Nanobody substitutions against a glycosyltransferase family 2 protein

The target is a glycosyltransferase family 2 protein from the Terrabacteria group.

Target sequence: PGVARMMALSRASGELIKALDADDLLTPGALSRDIAVLADPAIDWTTCRVLDLLPDGTTAGFDSDPDEGPIERGAILRHWQRNGYVSSVVAGTLCIRRELLLELGGWMALPASEDTGLILAANACSDGYFIATCGMFYRKWPGQVTKSAAHNDDGERLARMRLIEERAEVMLAGRRCRATPSRTDPGSPPGSASGT

Starting nanobody (VHH) sequence: EVQLVESGGGLVQPGGSLRLSCTTSTSLSNIVIMGWYRQAPGKQRELVASITLLGTEYYADSMKGRFTISRDNARNTVFLEMNNLTTEDTAVYYCNAKTKVSIVRLESYWGQGTQVTVSS

The predicted pose of the binder on its target:
Amino acid sequence: PGVARMMALSRASGELIKALDADDLLTPGALSRDIAVLADPAIDWTTCRVLDLLPDGTTAGFDSDPDEGPIERGAILRHWQRNGYVSSVVAGTLCIRRELLLELGGWMALPASEDTGLILAANACSDGYFIATCGMFYRKWPGQVTKSAAHNDDGERLARMRLIEERAEVMLAGRRCRATPSRTDPGSPPGSASGT
Amino acid sequence: EVQLVESGGGLVQPGGSLRLSCTTSTSLSNIVIMGWYRQAPGKQRELVASITLLGTEYYADSMKGRFTISRDNARNTVFLEMNNLTTEDTAVYYCNAKTKVSIVRLESYWGQGTQVTVSS
């Protein structure tokens, strides 16, 4: 799934990991725009606008896309909670610093919700940026099947959703107490940073 | 496609109570938000209460303490308990269901509405 499709990118500003799915169509300049934004050390991750590519060759956007720029911490979680558990951004467009990804434990993402859990956590504890230039197309065709084998039972689906929510809420609360969101110093006791 | 059938509306005196029901054609586990809206004559449709798949309840400020939303998954039914009704609660009440059609999109379904009339 999504974890198996992440790959390393340019190291001009450190090692970056870009989420990719085999079926996604990146637009020209998408990776270059991610890299350019992440040259600013205050930005920890990016996402970008996605358009549906319809069978007739036209494209359609989404009303919930954010404006170009920084994404307020917790905003994606609040949108998800208030709007029927849909994300305001497409987690499959994530480009994130490798160090932060490792801190967040991204490979522990649930099969059907793996990208969502990661982006909610990243938004809760670090600083993201939305790139309004379209960076990816989702191809749509008649008769497209959207069934997911990872949603094999309602109890399991609800448990995954609760886990994703709880993780992001804990990170958002703890993030307000931390001075350095991407701290990777093993052995530091919880709460030892001066920004608690 | 989700079909919604409301019931339980009617005429009631001020101070009275009513229980509205909304039965869905699909399991409630397929619906990420169920809600009740109302529209009084000459007014815009407004949210009254909603309940999410994970059980979080929301109430418009004027309904807090008087109205309670709940669900019965076994009967695919969502309820609105309305207490201490006033003439200002007179409206057509609509059930709404939102389903997830993609990671970023919801689709909304509406019932035909049930009339609630509060008058002495």

All structures and binding effects described here are computed, and none is measured.

Step 1. Ser29Gln lengthens a polar side chain in the binder's CDR1. The starting design, which serves as the first reference, has no reliable placement on the target, so Ser29 has no assignable partner. The variant ranks lower and is dropped. Its placement is just as uncertain, leaving no contacts to explain the loss.

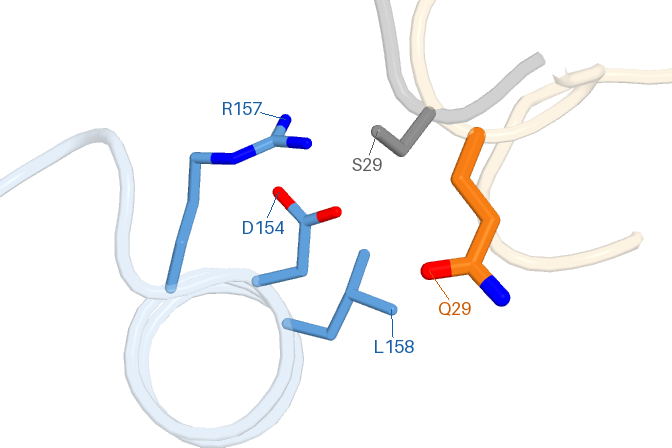
Binder substitution Ser29Gln, with the old side chain in gray, the new one in orange, and target Asp154, Arg157 and Leu158 in blue. Dashes in these pictures mark polar contacts in a single prediction; the discussion ignores those that don't recur across predictions.

Step 2. Lys100Arg exchanges an amine for a broader guanidinium group at a CDR3 position whose partners are undefined. The substitution is predicted to impair binding and is not kept. The complex remains unresolved, though the result suggests that positive charge alone does not reproduce what lysine offers.

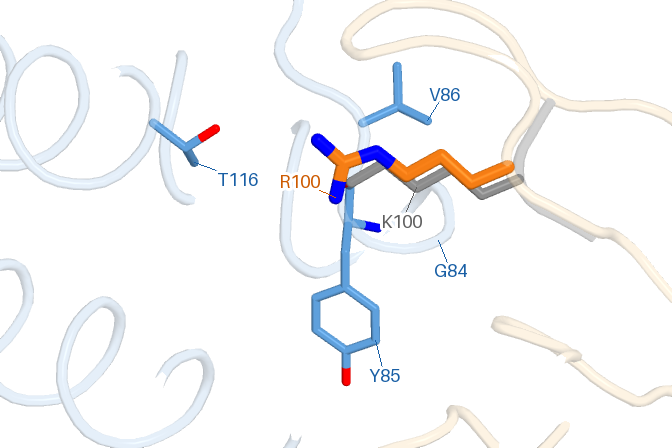
Lys100Arg with target Gly84, Tyr85, Val86 and Thr116.

Step 3. Leu106Phe puts an aromatic ring in place of a CDR3 leucine, again with no established contacts. The modelled interaction gets weaker, so leucine stays. Without a dependable binding geometry, it is unclear why the larger, flatter side chain fares worse.

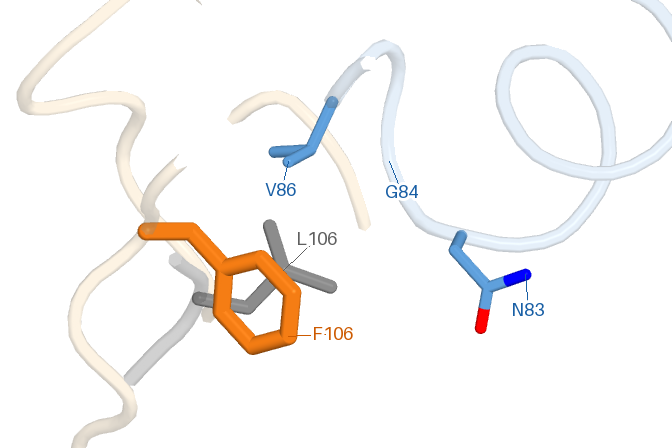
Leu106Phe with target Asn83, Gly84 and Val86.

Step 4. Leu53Trp enlarges a CDR2 side chain, while Arg105Leu removes a charge from CDR3. Neither original residue can be located against the target. The pair gives a predicted loss and is discarded. No clear arrangement emerges, and the effect cannot be divided between the substitutions.

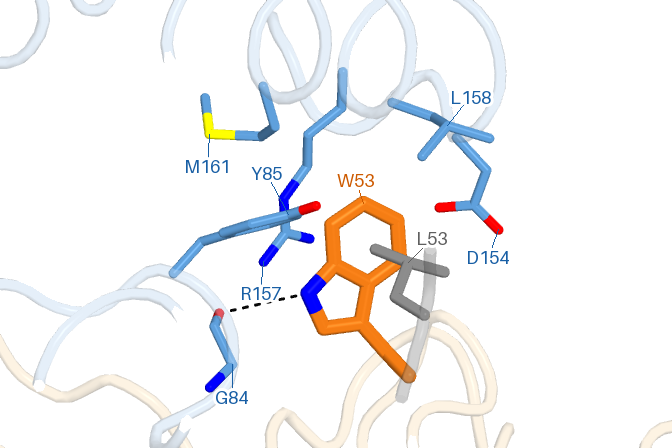
Leu53Trp with target Gly84, Tyr85, Asp154, Arg157, Leu158 and Met161.

Step 5. Arg105Thr changes the same CDR3 arginine, still without defined partners, to a small neutral residue. The variant ranks about level with the reference, which is retained. It does take up a definite position, with Thr105 grazing target Phe62 and Val86, but this brings no clear advantage.

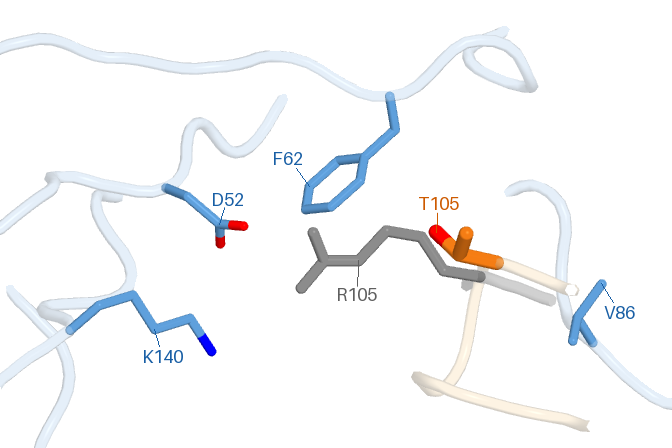
Arg105Thr with target Asp52, Phe62, Val86 and Lys140.

Step 6. Ile31Phe in CDR1 and Thr99Leu in CDR3 add hydrophobic bulk at positions with no known contacts. Together they are predicted to improve binding, and this design becomes the reference. The nanobody now has a defined placement, although Phe31 makes no lasting contact and Leu99 only brushes target Ser148. The benefit may be indirect, through the shape of the loops, and neither substitution can be credited alone.

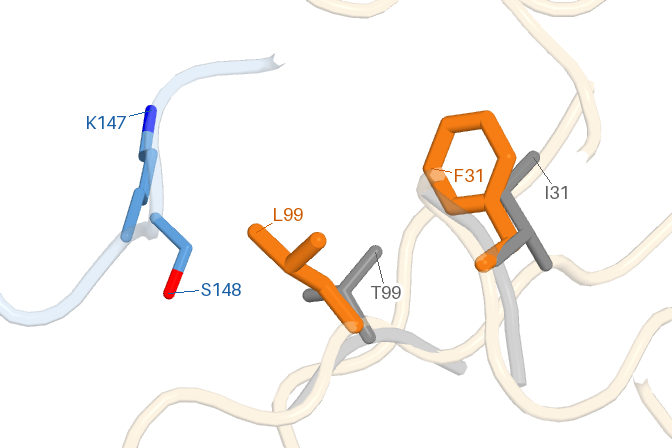
Thr99Leu and Ile31Phe with target Lys147 and Ser148.

Step 7. Lys100Val shortens the CDR3 lysine, which in the new reference lies against target Tyr85 and Val86 and hydrogen-bonds to the Tyr85 backbone. The change is predicted to destabilize the complex, and lysine is retained. The variant no longer settles reliably on the target. Valine lacks both the reach and the donor group, and since arginine also ranks lower, lysine's particular length and tip probably matter.

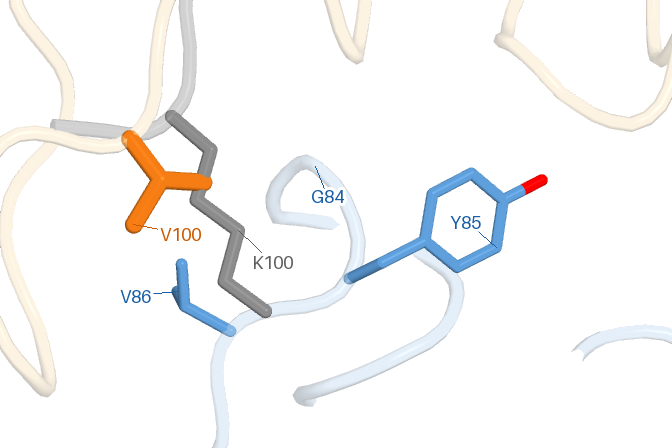
Lys100Val with target Gly84, Tyr85 and Val86.

Step 8. Ile33Leu in CDR1 comes with Val104Arg in CDR3. Beforehand, Ile33 rests on target Asn83 and Gly84, and Val104 on target Phe62. The modelled interaction gets stronger, and both substitutions carry forward. Leu33 has no persistent contact in this model. Arg104 lies against target Phe62, Ser88 and Val90, forms a salt bridge with Asp65, and hydrogen-bonds to Ser64 and the backbones of Ser87 and Ser88. Its long stem and charged tip suit this mixed surface, a plausible source of the gain, although its effect is not isolated.

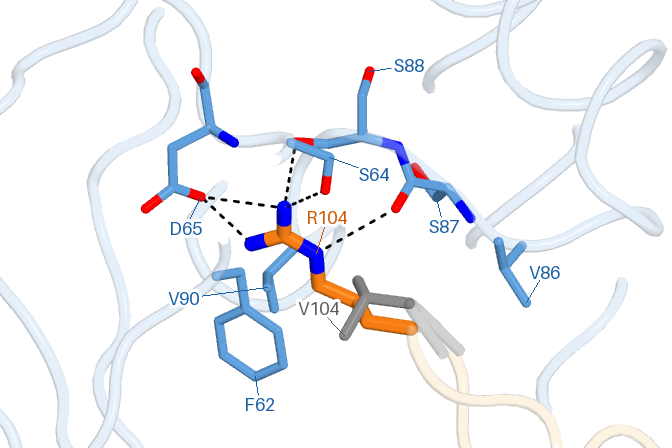
Val104Arg with target Phe62, Ser64, Asp65, Ser87, Ser88 and Val90.

Step 9. Ser27Asp adds a negative charge in CDR1, where the serine has no regular partner on the target. Predicted binding is essentially unchanged, and the reference stands. Asp27 also fails to engage the target, which probably accounts for the indifference.

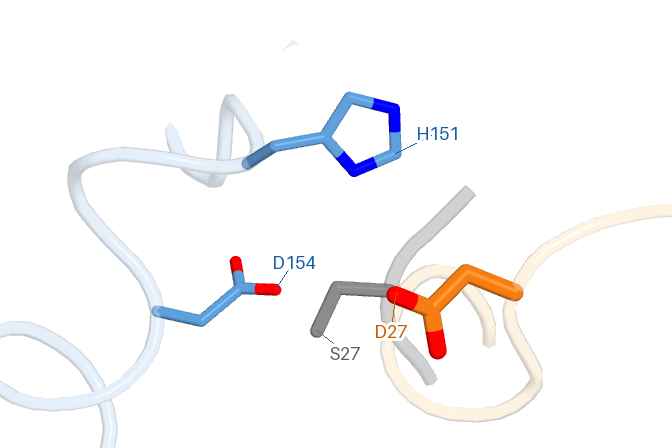
Ser27Asp with target His151 and Asp154.

Step 10. Thr52Gln in CDR2 is paired with Lys100Leu in CDR3. Thr52 touches and hydrogen-bonds to target Tyr85, while Lys100 bonds to that residue's backbone and leans on target Val86. The predicted loss is large, and both substitutions are dropped. The binder's position becomes uncertain. Leucine cannot supply lysine's side-chain hydrogen bond, in keeping with step 7, but the longer glutamine may also contribute.

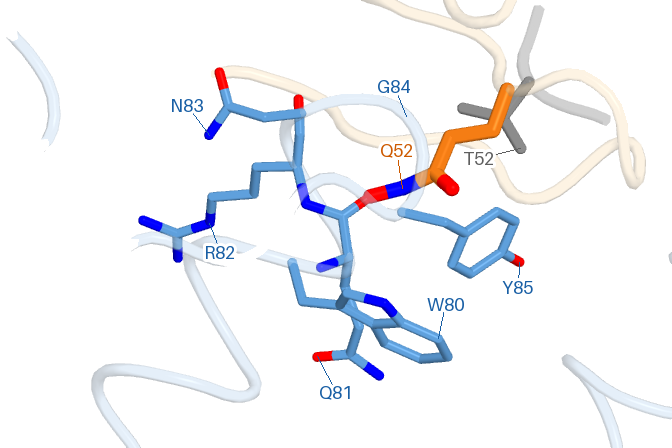
Thr52Gln with target Trp80, Gln81, Arg82, Asn83, Gly84 and Tyr85.

Step 11. Ile103Phe and Arg105Pro alter CDR3 on either side of Arg104. Ile103 shares a backbone-to-backbone hydrogen bond with target Ser87, and Arg105 forms a salt bridge with target Asp52 while lying on Phe62. The variant ranks far lower and is set aside. No trustworthy placement remains. Proline removes the charge and restricts the backbone, and phenylalanine may crowd the site, but these possibilities cannot be separated.

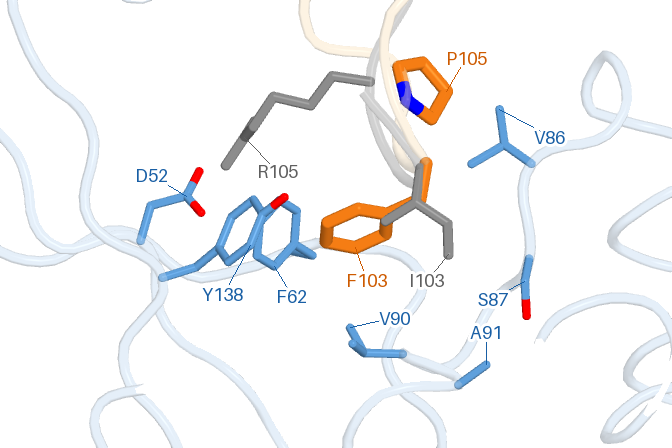
Ile103Phe and Arg105Pro with target Asp52, Phe62, Ser87, Val90 and Ala91.

Step 12. Ile103Glu introduces an acid at the CDR3 position whose backbone pairs with target Ser87. The result is a predicted gain, and the variant becomes the reference. Glu103 keeps the same backbone bond and shows no additional contact in this model, so the contacts do not explain the improvement.

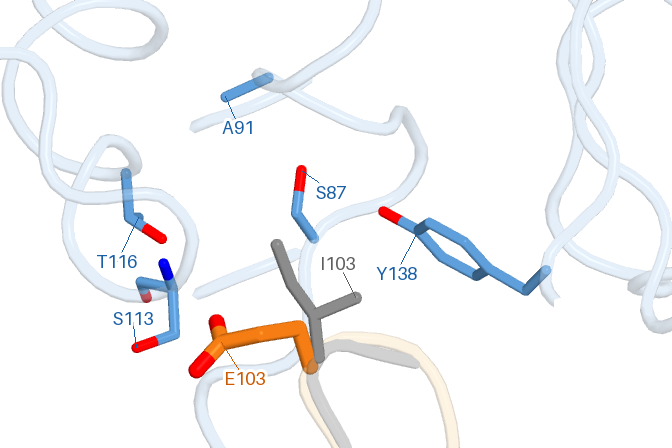
Ile103Glu with target Ser87, Ala91, Ser113, Thr116 and Tyr138.

Step 13. Thr52Ile and Glu103Leu make two polar binder residues hydrophobic. Thr52 hydrogen-bonds to target Tyr85, and the Glu103 backbone to target Ser87. The modelled interaction gets much weaker, so the reference holds. Ile52 still touches Tyr85 without the bond, while Leu103 loses the backbone pairing and only skims target Tyr85, Val86, Ser87 and Thr116. Binder Leu33 loses a contact it has by now made with target Gly84, and binder Lys100 leaves Val86, although the backbone of binder Leu54 gains a bond to Tyr85. The lost polar anchors may together let the interface shift.

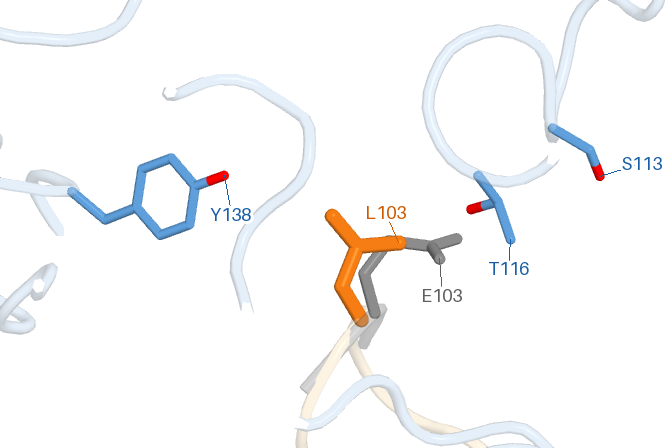
Glu103Leu with target Ser113, Thr116 and Tyr138.

Step 14. Val32Thr swaps a methyl for a hydroxyl in a CDR1 residue that sits against target Gly84 and Tyr85. It is predicted to stabilize the complex and joins the reference. Thr32 preserves that packing and adds a hydrogen bond to the Gly84 backbone. The likely benefit is that threonine satisfies a polar backbone group while filling nearly the same space as valine.

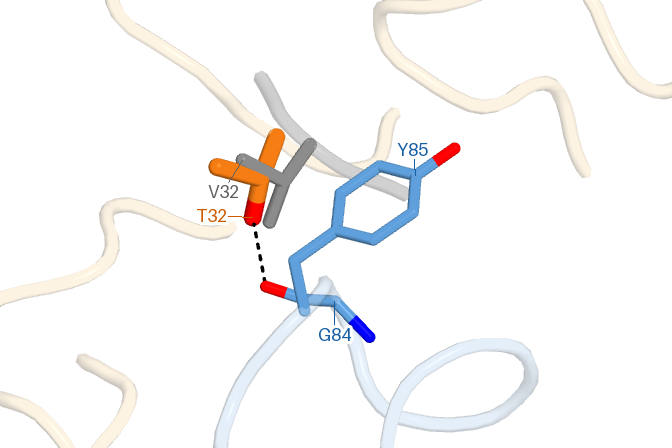
Val32Thr with target Gly84 and Tyr85.

Step 15. Thr52Asn places an amide where the CDR2 threonine touches and hydrogen-bonds to target Tyr85. The ranking hardly moves, and threonine stays. Asn52 maintains both interactions and adds a bond to the backbone of target Gln81, while binder Glu103 loses a contact with target Val90 present in the current reference. These changes may offset each other.

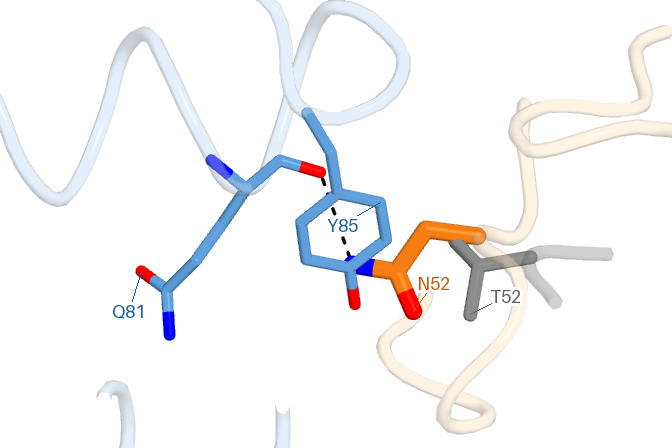
Thr52Asn with target Gln81 and Tyr85.

Step 16. Tyr58Asn removes an aromatic ring from a CDR2 position with no sustained target contact. The predicted effect is neutral, and the substitution is not adopted. Asn58 is likewise unengaged, suggesting that this position contributes little to the interface.

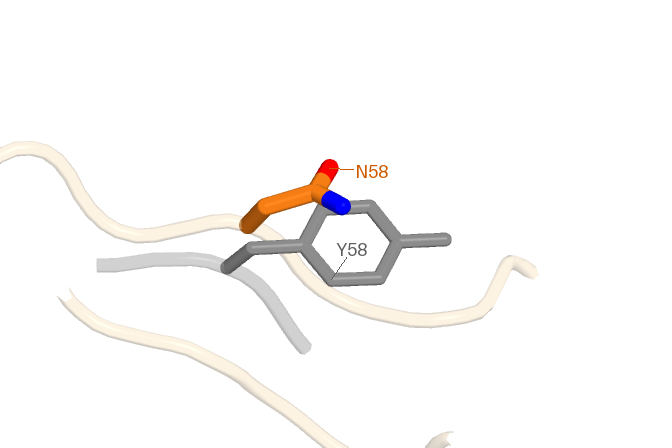
Tyr58Asn, with no target residue near enough to be drawn.

Step 17. Leu33His brings a polar ring into CDR1, where leucine rests on target Gly84. This is predicted to impair binding, and leucine remains. His33 touches target Gly84 and Tyr85, and the backbone of binder Leu54 gains a bond to target Arg162. However, binder Glu103 loses its contact with target Val90 and its hydrogen bond to the Ala91 backbone. The disturbance in CDR3 may outweigh the additions.

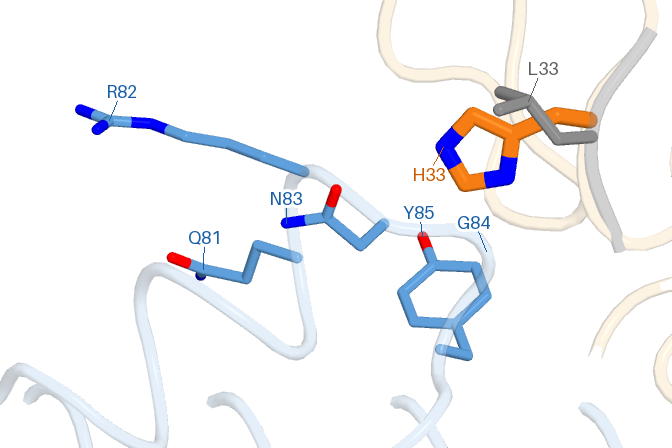
Leu33His with target Gln81, Arg82, Asn83, Gly84 and Tyr85.

Step 18. Glu103Met replaces the CDR3 carboxylate with an uncharged thioether. Glu103 pairs with the backbone of target Ser87, lies against Val90 and hydrogen-bonds to the Ala91 backbone. The variant ranks lower and is not kept. Met103 retains only the Ser87 pairing, and binder Arg105 loses a bond to the backbone of target Gly61. The carboxylate probably helps seat the loop by accepting a hydrogen bond, which is consistent with the poorer results for designs carrying isoleucine, phenylalanine or leucine here.

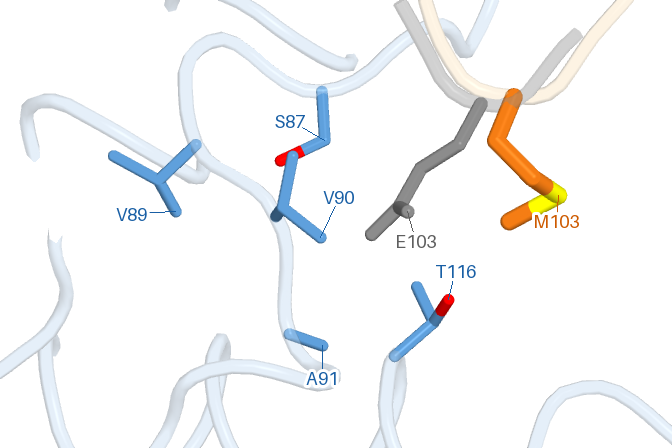
Glu103Met with target Ser87, Val89, Val90, Ala91 and Thr116.

The best design overall is the reference established in step 14, carrying Ile31Phe, Val32Thr, Ile33Leu, Thr99Leu, Ile103Glu and Val104Arg. It ranks far higher than the start and has a confidently predicted interface.

Final sequence: EVQLVESGGGLVQPGGSLRLSCTTSTSLSNFTLMGWYRQAPGKQRELVASITLLGTEYYADSMKGRFTISRDNARNTVFLEMNNLTTEDTAVYYCNAKLKVSERRLESYWGQGTQVTVSS

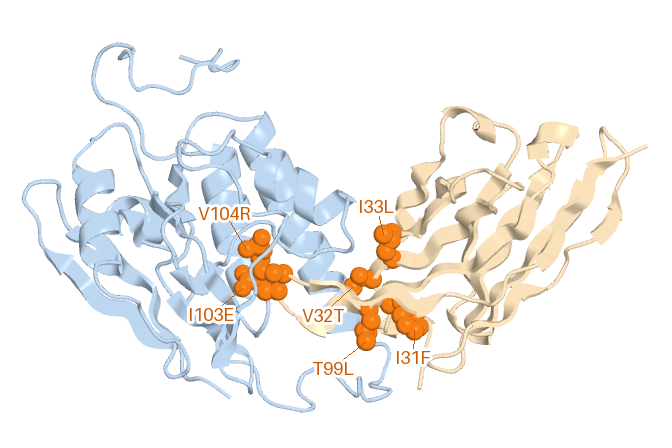
The whole final complex, with the target in pale blue, the binder in pale orange, and side chains that differ from the start as orange spheres.

The predictions favor a binder that follows the target from Gly84 to Ala91, combining close packing with hydrogen bonds to its backbone. In CDR3, this means lysine at 100 to reach target Tyr85, and glutamate at 103 to meet Val90 and Ala91. Arginines at 104 and 105 both lie against target Phe62 and pair with Asp65 and Asp52 respectively, although threonine at 105 is tolerated in the starting design. Leucine at 106 covers target Gly84 and Val86.

In CDR1 and CDR2, the models favor small hydrogen-bonding side chains around target Gly84 and Tyr85: threonine at 32 and either threonine or asparagine at 52, with leucine beside them at 33. Binder Leu53 and Leu54 supply hydrophobic packing on the target helix bearing Leu158, Met161 and Arg162, and the backbone of binder Ser29 bonds to target Arg157. Binder Phe31 and Leu99 are favored as a pair despite little direct contact, while positions 27 and 58 tolerate the substitutions tried.

The predictions argue against replacing binder Lys100, making position 103 hydrophobic, or introducing glutamine at 29, histidine at 33 or phenylalanine at 106. Glutamine or isoleucine at 52, tryptophan at 53, and leucine or proline at 105 also warrant caution, though each appears only alongside another substitution in a lower-ranking design.